Designing a minibinder against 3-oxoacyl-[acyl-carrier protein] reductase

The starting design was a 70-residue minibinder against the 3-oxoacyl-[acyl-carrier protein] reductase of Umezawaea.

Target sequence: MTKVCVVSGSARGLGAAIAERMSEAGYAVVGLDLGYPEDRDLSTLPDEAKPGVYPVHGDISDRDAVLKLVAVVNERLGGPHVVVNNAAWIHYALLPDVEEEVLDRMIAIGIKGMVWLSQGAAKAMGDDGGSIINITSITSTTGFPRATMYGALKGAGASMTRQLAVELAPNGIRVNAVAPGFVPTPGSLDVVDAAGVDRRQSRTPLRLATPLDIANAVAFLASDQAGAITGQTLVVDGGLTVSL

Starting design: SSEEQVDEVVDIINDNDIESVAITSAKSNDDGTVTLIFEIITADGKKYIKTVTIPEDDPDVDFLWFIAGN

Backbone model:
């Protein structure tokens, strides 16, 4: 039986790497992102689960659309057995410059979107169980200038991980988070003169994480090998946040 | 000023849907500053090249590296 995975924010960046990695692990992966072409609607999903990535255009902040997507995935493909909450809308500002409408949009995507996808997932999984994985950030526990609201939203994700893990355990649903550290854009490492100038590398005991390192952590937490792991955040940062 | 240069990078990120943010060059200068060159690609394919020269002990240095790895 082919397992089914839904990944939000899957069109680029970490979300794309996660979707690809889960497909390589044998999942039928449904990607949800506004960045997909609009003709990638629910009718383009296959009639049976086969390994691959199936892009679906959609807005994670639209509750009815998200719940419908998960219901259609369940009906057409089964599951989902794994859901990855990765979608975020990012803005950086110093505290005095935080605008209400900007904050509202960040919340709509990064918090409400996580709630909608998790609601759909929990309903579809029922008592058969499954795995929900939230992509957080080291900014949930560390600070940078201009990242107050970004860090707050990632902190909300970390808290929701613990709360939902307790609440959904009776259904056999595990809920965990992956918190990336610095994950440079692929290719930038090859062009940056690393002769002591890259502060991320000099402060990281092991090495900087790659998108594949994040995706591997997601695949592990989704797997049966993580069967006793719930309510946890796996920090993937090369040791940055445990170093002085 | 270095604050204005940081703000230019932040404004581009905040005003667009971003495909990628990369630091493509980083150089320590003899005067205690670092010069970073950003390549910012938007989801609609626009490309921005921005330079930031900033004191190496400025707290924004860590922020600049963070946004290029987010």
């Amino acid at each position: 039986m082919t397992k089914v995975c839904v990944v939000s924010g899957s069109a680029r960046g970490l979300g794309a790497a996660i979707a690809e990695r889960m497909s390589e692990a044998g999942y039928a992966v449904v990607g949800l992102d506004l960045g997909y072409p609009e003709d990638r609607d629910l009718s383009t999903l296959p009639d049976e689960a086969k390994p691959g990535v199936y892009p679906v255009h959609g807005d994670i902040s639209d509750r009815d659309a998200v719940l419908k997507l998960v219901a259609v995935v369940n009906e057409r493909l089964g599951g989902p057995h794994v859901v990855v909450n990765n979608a975020a809308w990012i803005h950086y500002a110093l505290l005095p410059d935080v605008e209400e409408e900007v904050l509202d949009r960040m919340i709509a995507i990064g918090i409400k979107g996580m709630v909608w996808l998790s609601q759909g997932a929990a309903k579809a999984m029922g008592d058969d169980g499954g795995s929900i994985i939230n992509i957080t950030s080291i900014t949930s526990t560390t600070g940078f200038p201009r990242a107050t609201m970004y860090g707050a939203l990632k902190g909300a994700g970390a808290s929701m991980t613990r709360q939902l893990a307790v609440e959904l355990a009776p259904n056999g649903i595990r809920v965990n988070a992956v918190a990336p550290g610095f994950v440079p854009t692929p290719g930038s490492l090859d062009v940056v003169d690393a002769a002591g100038v890259d502060r991320r590398q000099s402060r990281t005991p092991l090495r900087l994480a790659t998108p594949l390192d994040i995706a591997n952590a997601v695949a592990f937490l989704a797997s049966d090998q993580a069967g006793a792991i719930t309510g946890q955040t796996l920090v993937v940062d090369g040791g940055l946040t445990v170093s002085l | 000023s270095s604050e204005e240069q940081v703000d230019e990078v932040v404004d581009i990120i905040n005003d667009n849907d971003i495909e990628s943010v990369a630091i493509t060059s980083a150089k320590s200068n003899d005067d205690g500053t670092v010069t970073l060159i950003f390549e910012i690609i938007t989801a609609d394919g626009k490309k921005y090249i921005k330079t930031v020269t900033i004191p190496e002990d400025d707290p924004d240095v860590d922020f600049l590296w963070f946004i290029a790895g987010n």

The binder's second helix formed the centre of the interface, setting Phe63 and Phe66 against a largely aromatic patch around target Tyr92. Its first helix also rested on Tyr92, while acidic side chains paired with target Arg12, Arg146 and Arg203. All structures and binding effects here are model predictions, and experiments might show something different.

Round 1. F63Y and F66L changed the second helix, where Phe63 touched target Tyr92, Pro145 and Arg146, and Phe66 lay among target Tyr92, Thr139, Phe144, Tyr150 and Phe182. The pair scored below the starting design and was dropped. No reliable pose emerged to show which edit was responsible.

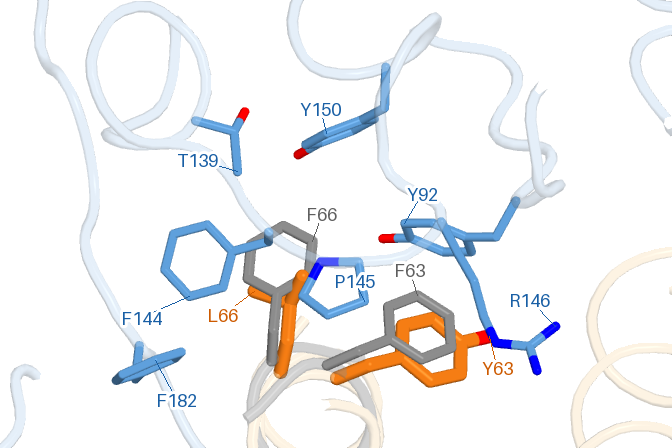
F63Y and F66L near target Tyr92, Phe144 and Tyr150, with old side chains gray, new ones orange and target residues blue. Throughout, dashed lines are the polar contacts of just the one model drawn; the text counts only contacts that most of the models share.

Round 2. A68R replaced a loop alanine that grazed target Val183, Pro184, Thr185 and Arg200. Computed binding stayed about level, and alanine was retained. Arg68 hydrogen-bonded to target Thr185 through its backbone, and binder Asp62 switched its salt bridge from target Arg203 to Arg200. Gains and losses may have cancelled.

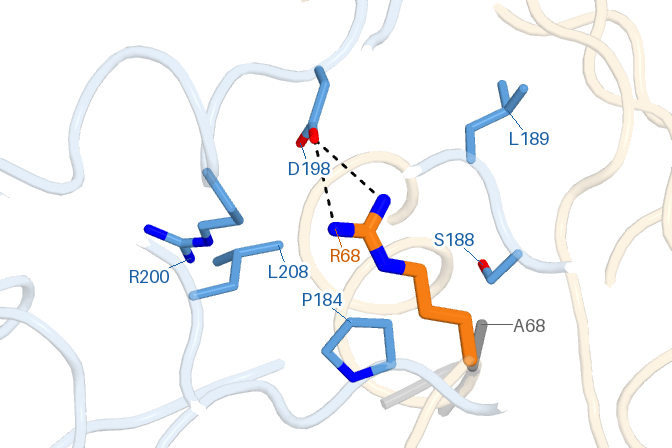
A68R with target Pro184, Ser188 and Arg200.

Round 3. D60H and W65Y altered the second helix, where Asp60 paired with target Arg146 and Trp65 lay against target Asp198, Arg199 and Arg200. Predicted affinity was higher, and both edits were carried forward. His60 packed against target Pro145 and Arg146 and hydrogen-bonded to the latter, while Tyr65 stayed against Arg199 and Arg200. Histidine's mix of packing and polar contact may have helped, but neither edit was tested alone.

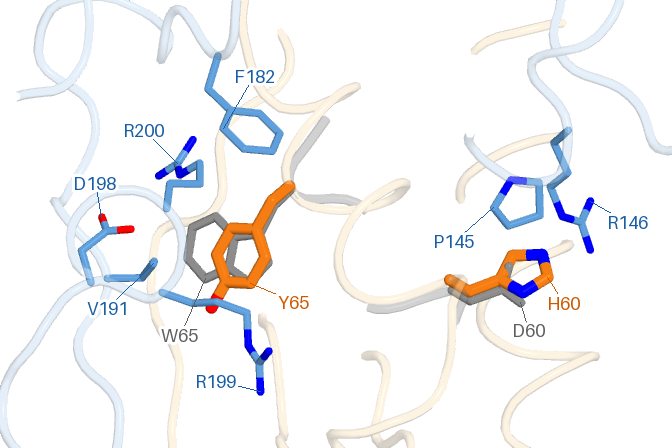
D60H and W65Y with target Pro145, Arg146, Arg199 and Arg200.

Round 4. Y65T removed the ring lying on target Arg199 and Arg200, and G69Q replaced a loop glycine that brushed target Val183, Pro184 and Thr185. Computed binding went down, so neither was kept. Thr65 hydrogen-bonded to target Arg200 and Gln69 to the Val183 backbone, perhaps too little to repay the loss of the ring or of glycine's flexibility.

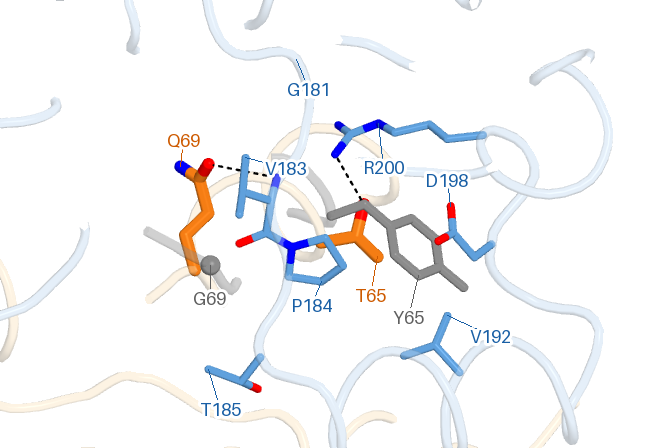
Y65T and G69Q with target Val183, Thr185 and Arg200.

Round 5. I18N changed a loop residue whose backbone bonded to target Arg12, and F66N replaced the ring in the aromatic pocket. The variant scored far below the best design so far and was discarded. Its placement was too uncertain to interpret, though a small polar amide would plausibly fill that pocket poorly.

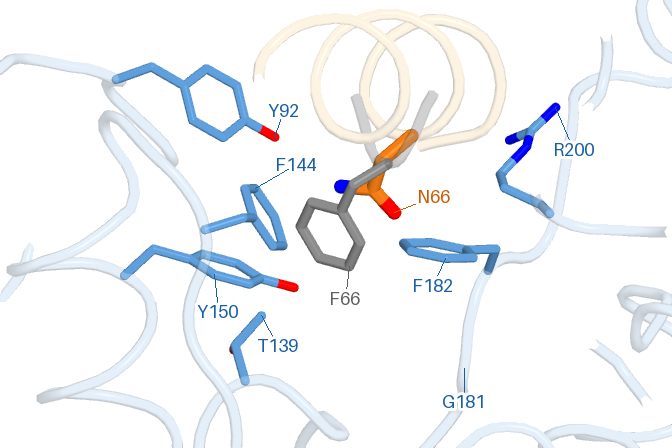
F66N with target Phe144, Tyr150 and Phe182.

Round 6. S28D put an acid on the first strand, where serine had no lasting target contact. The edit was predicted to boost binding and was kept. Asp28 formed a salt bridge with target Arg199, the likely source of the gain.

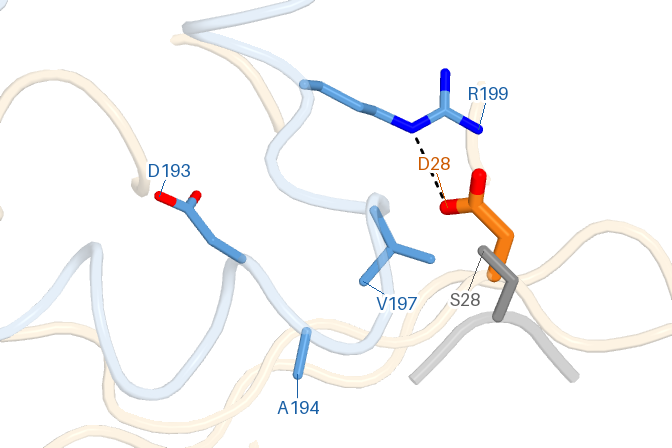
S28D with target Val197 and Arg199.

Round 7. E19Q, K27Y, F66S and I67L came together. On the first strand, Glu19 grazed target Arg12 and Lys27 had no steady partner; Phe66 filled the pocket, and Ile67 touched target Tyr92. Predicted affinity was far lower, and all were dropped. Leu67 still reached Tyr92, but Ser66 kept only target Phe182. An emptied pocket was a plausible cause, though not an isolated one.

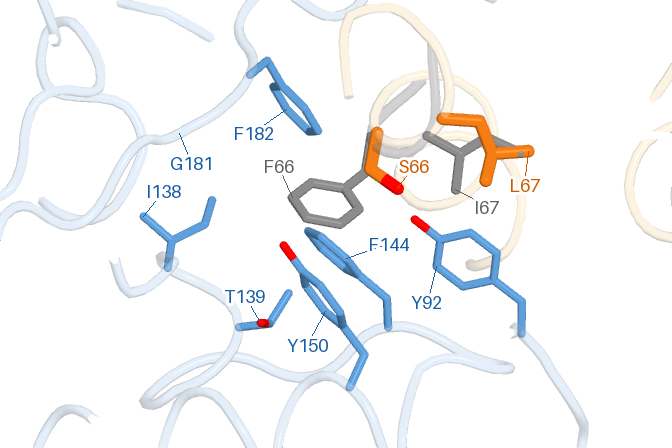
F66S and I67L with target Tyr92, Phe144 and Phe182.

Round 8. F66Y added a hydroxyl to the ring lying among target Thr139, Phe144, Tyr150 and Phe182. Computed binding hardly moved, so phenylalanine stayed. Tyr66 preserved the packing and hydrogen-bonded to target Ser137 and Tyr150, which may only have repaid the cost of stripping water from the hydroxyl.

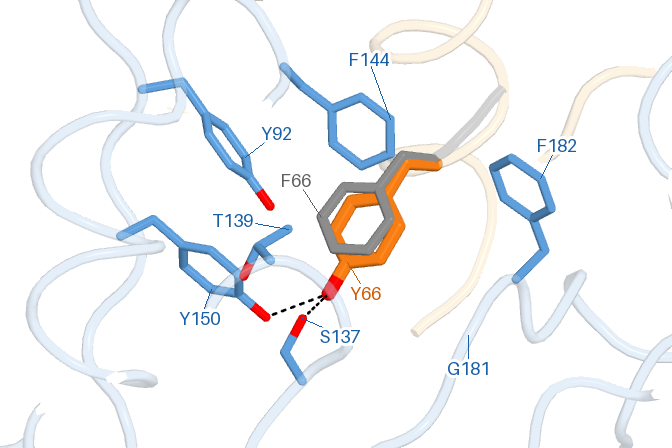
F66Y with target Ser137, Phe144 and Tyr150.

Round 9. D62W replaced a second-helix aspartate that touched target Phe144 and paired with Arg203. Predicted affinity was about the same, and the edit was not adopted. Trp62 spread across target Phe144, Phe182, Arg199, Arg200 and Arg203, apparently trading a salt bridge for packing of similar worth.

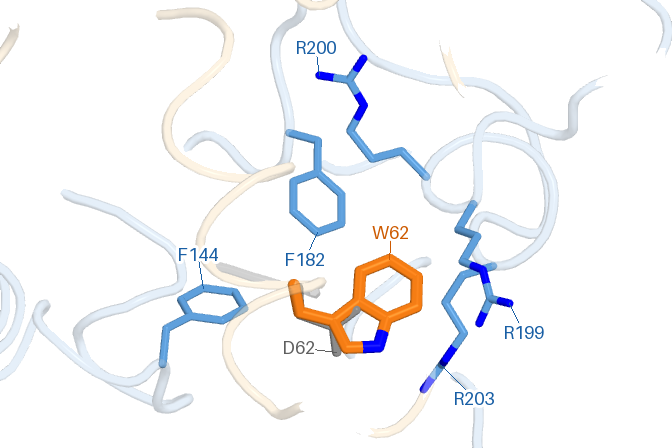
D62W with target Phe144, Phe182 and Arg203.

Round 10. I23V shortened a first-strand residue in light contact with target Ser188, Val192 and Arg200. It was predicted to diminish binding and was set aside. Val23 no longer reached Arg200, and binder Tyr65 lost its packing with target Asp198 and its hydrogen bonds to Arg199 and Arg200. Isoleucine may have supported that neighbouring region.

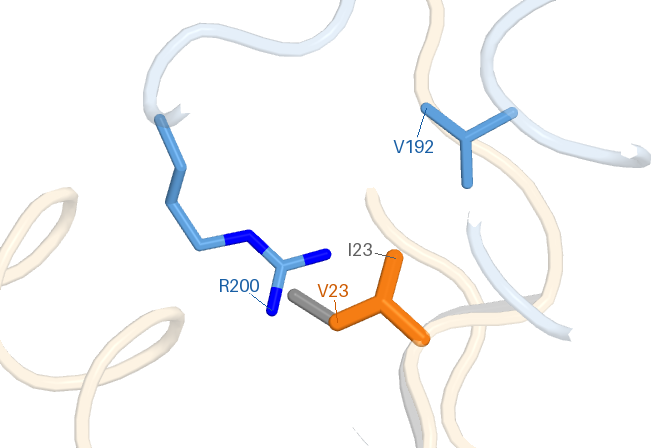
I23V with target Val192 and Arg200.

Round 11. S25T, D62W, F66Y and N70M were combined. Ser25, on the first strand, skimmed target Val192, and the terminal Asn70 skimmed target Gly181 and Val183; Asp62 still paired with target Arg203, and Phe66 filled the pocket. Computed binding went up, making this the best design so far. Trp62 and Tyr66 repeated their earlier contacts, and Thr25 had no steady partner. Met70 nestled among target Gly13, Leu14, Val183, Thr185, Pro186 and Pro211, bonding backbone to backbone with Val183. Methionine suits such a largely nonpolar site and may have contributed most, but it was never tested alone.

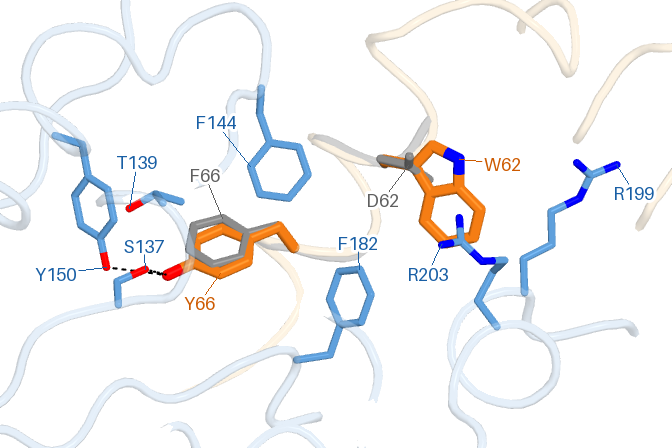
D62W and F66Y with target Ser137, Phe144, Tyr150 and Arg203.

Round 12. E56N removed a loop salt bridge to target Arg199, and Y66F removed the hydroxyl bonded to target Ser137 and Tyr150. The pair scored far below the best design so far and was rejected. Asn56 only grazed target Arg200, while Phe66 remained packed. Round 8 suggests that the lost charge mattered more, although the hydroxyl could have gained importance in this newer design.

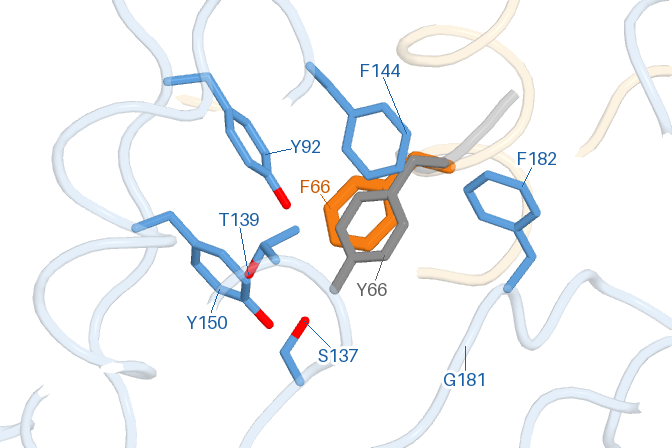
Y66F with target Tyr92, Ser137 and Tyr150.

Round 13. G69F put a ring on the loop glycine beside target Val183, Pro184 and Thr185. Computed binding went down sharply, and glycine stayed. Phe69 made little contact, while binder Met70 lost its packing with target Leu14 and its backbone bond to Val183. Glycine probably let the tail settle into place, consistent with round 4.

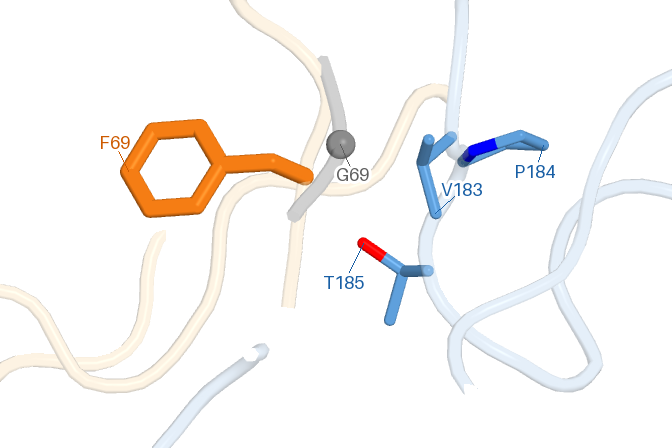
G69F with target Val183, Pro184 and Thr185.

Round 14. D7R reversed the charge of a first-helix residue paired with target Arg146. Predicted affinity was much lower, so aspartate remained. Arg7 found no stable partner, and the binder's first strand lost contacts with target Thr185 and Val197. Replacing attraction with repulsion may have shifted the whole binder.

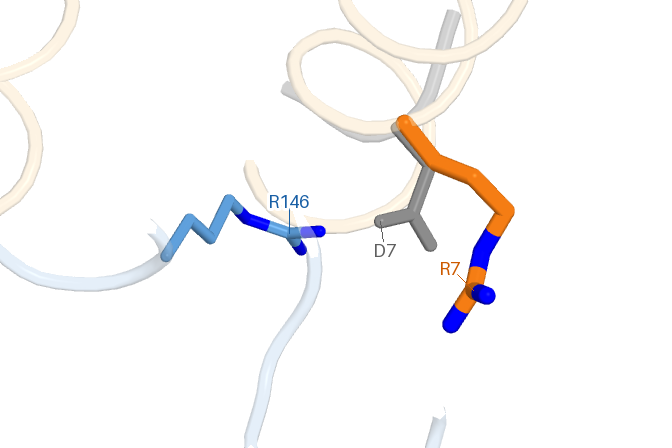
D7R with target Arg146.

Round 15. V34Y enlarged a second-strand residue that just reached target Arg199. The edit was predicted to diminish binding greatly and was dropped. Tyr34 packed against target Val197, but binder Ala26 lost its backbone bond to that residue, and binder Asp28 lost its salt bridge. The ring probably crowded them out.

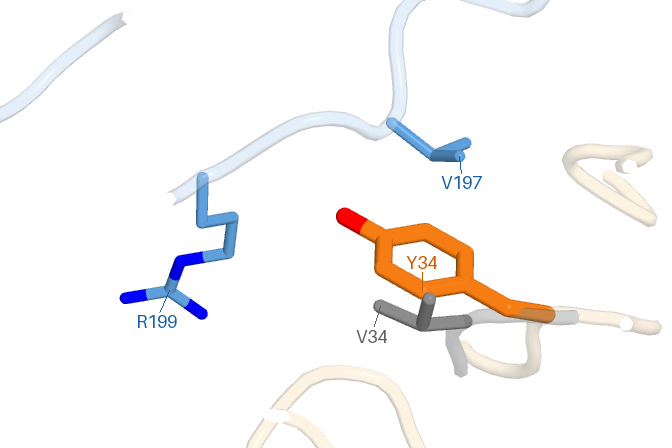
V34Y with target Val197 and Arg199.

Round 16. D28S restored serine where aspartate touched target Val197 and paired with Arg199. Computed binding went down, and Asp28 was retained. Ser28 merely brushed target Asp193, and binder Ala26 lost its bond to Val197. This mirrored round 6 and supported the value of the salt bridge.

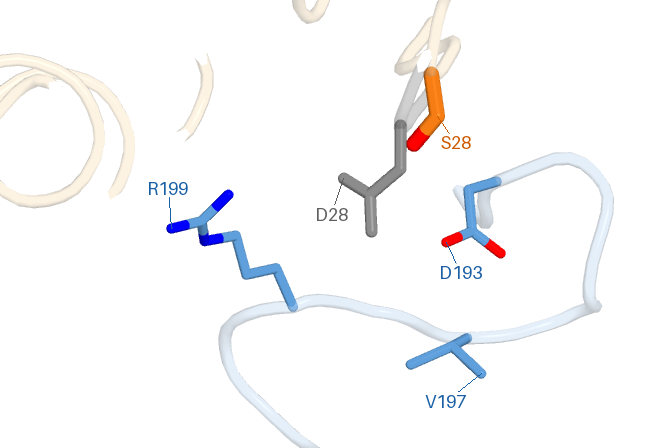
D28S with target Asp193, Val197 and Arg199.

The best design overall came from round 11. It carried S25T, S28D, D60H, D62W, W65Y, F66Y and N70M, had a confidently modelled interface, and scored far above the start.

Final design: SSEEQVDEVVDIINDNDIESVAITTAKDNDDGTVTLIFEIITADGKKYIKTVTIPEDDPHVWFLYYIAGM

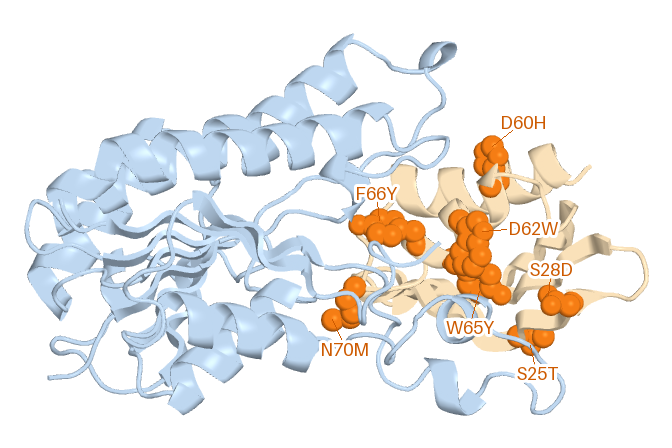
The final complex, with the target pale blue, the binder pale orange and side chains that differ from the start as orange spheres.

Against this target, the predictions favored an aromatic second helix flanked by acids. Binder position 66 suited phenylalanine or tyrosine, filling the pocket of target Thr139, Phe144, Tyr150 and Phe182. Binder His60 and Phe63 covered target Pro145 and Arg146, binder Tyr65 lay along target Arg199 and Arg200, and position 62 accepted aspartate or tryptophan. Acids were favored at binder position 7, facing target Arg146, and at 28 and probably 56, facing target Arg199. Nonpolar side chains completed the interface, with binder Val10, Ile13 and Ile67 on target Tyr92, and binder Met70 near target Leu14 and Pro186.

The predictions disfavored a positive charge at binder position 7, shortening Ile23, and bulky rings at 34 or 69. Every variant lacking a ring at 65 or 66 also lost predicted affinity, though always alongside other edits. New contacts alone were a poor guide, since they could come at the expense of existing ones.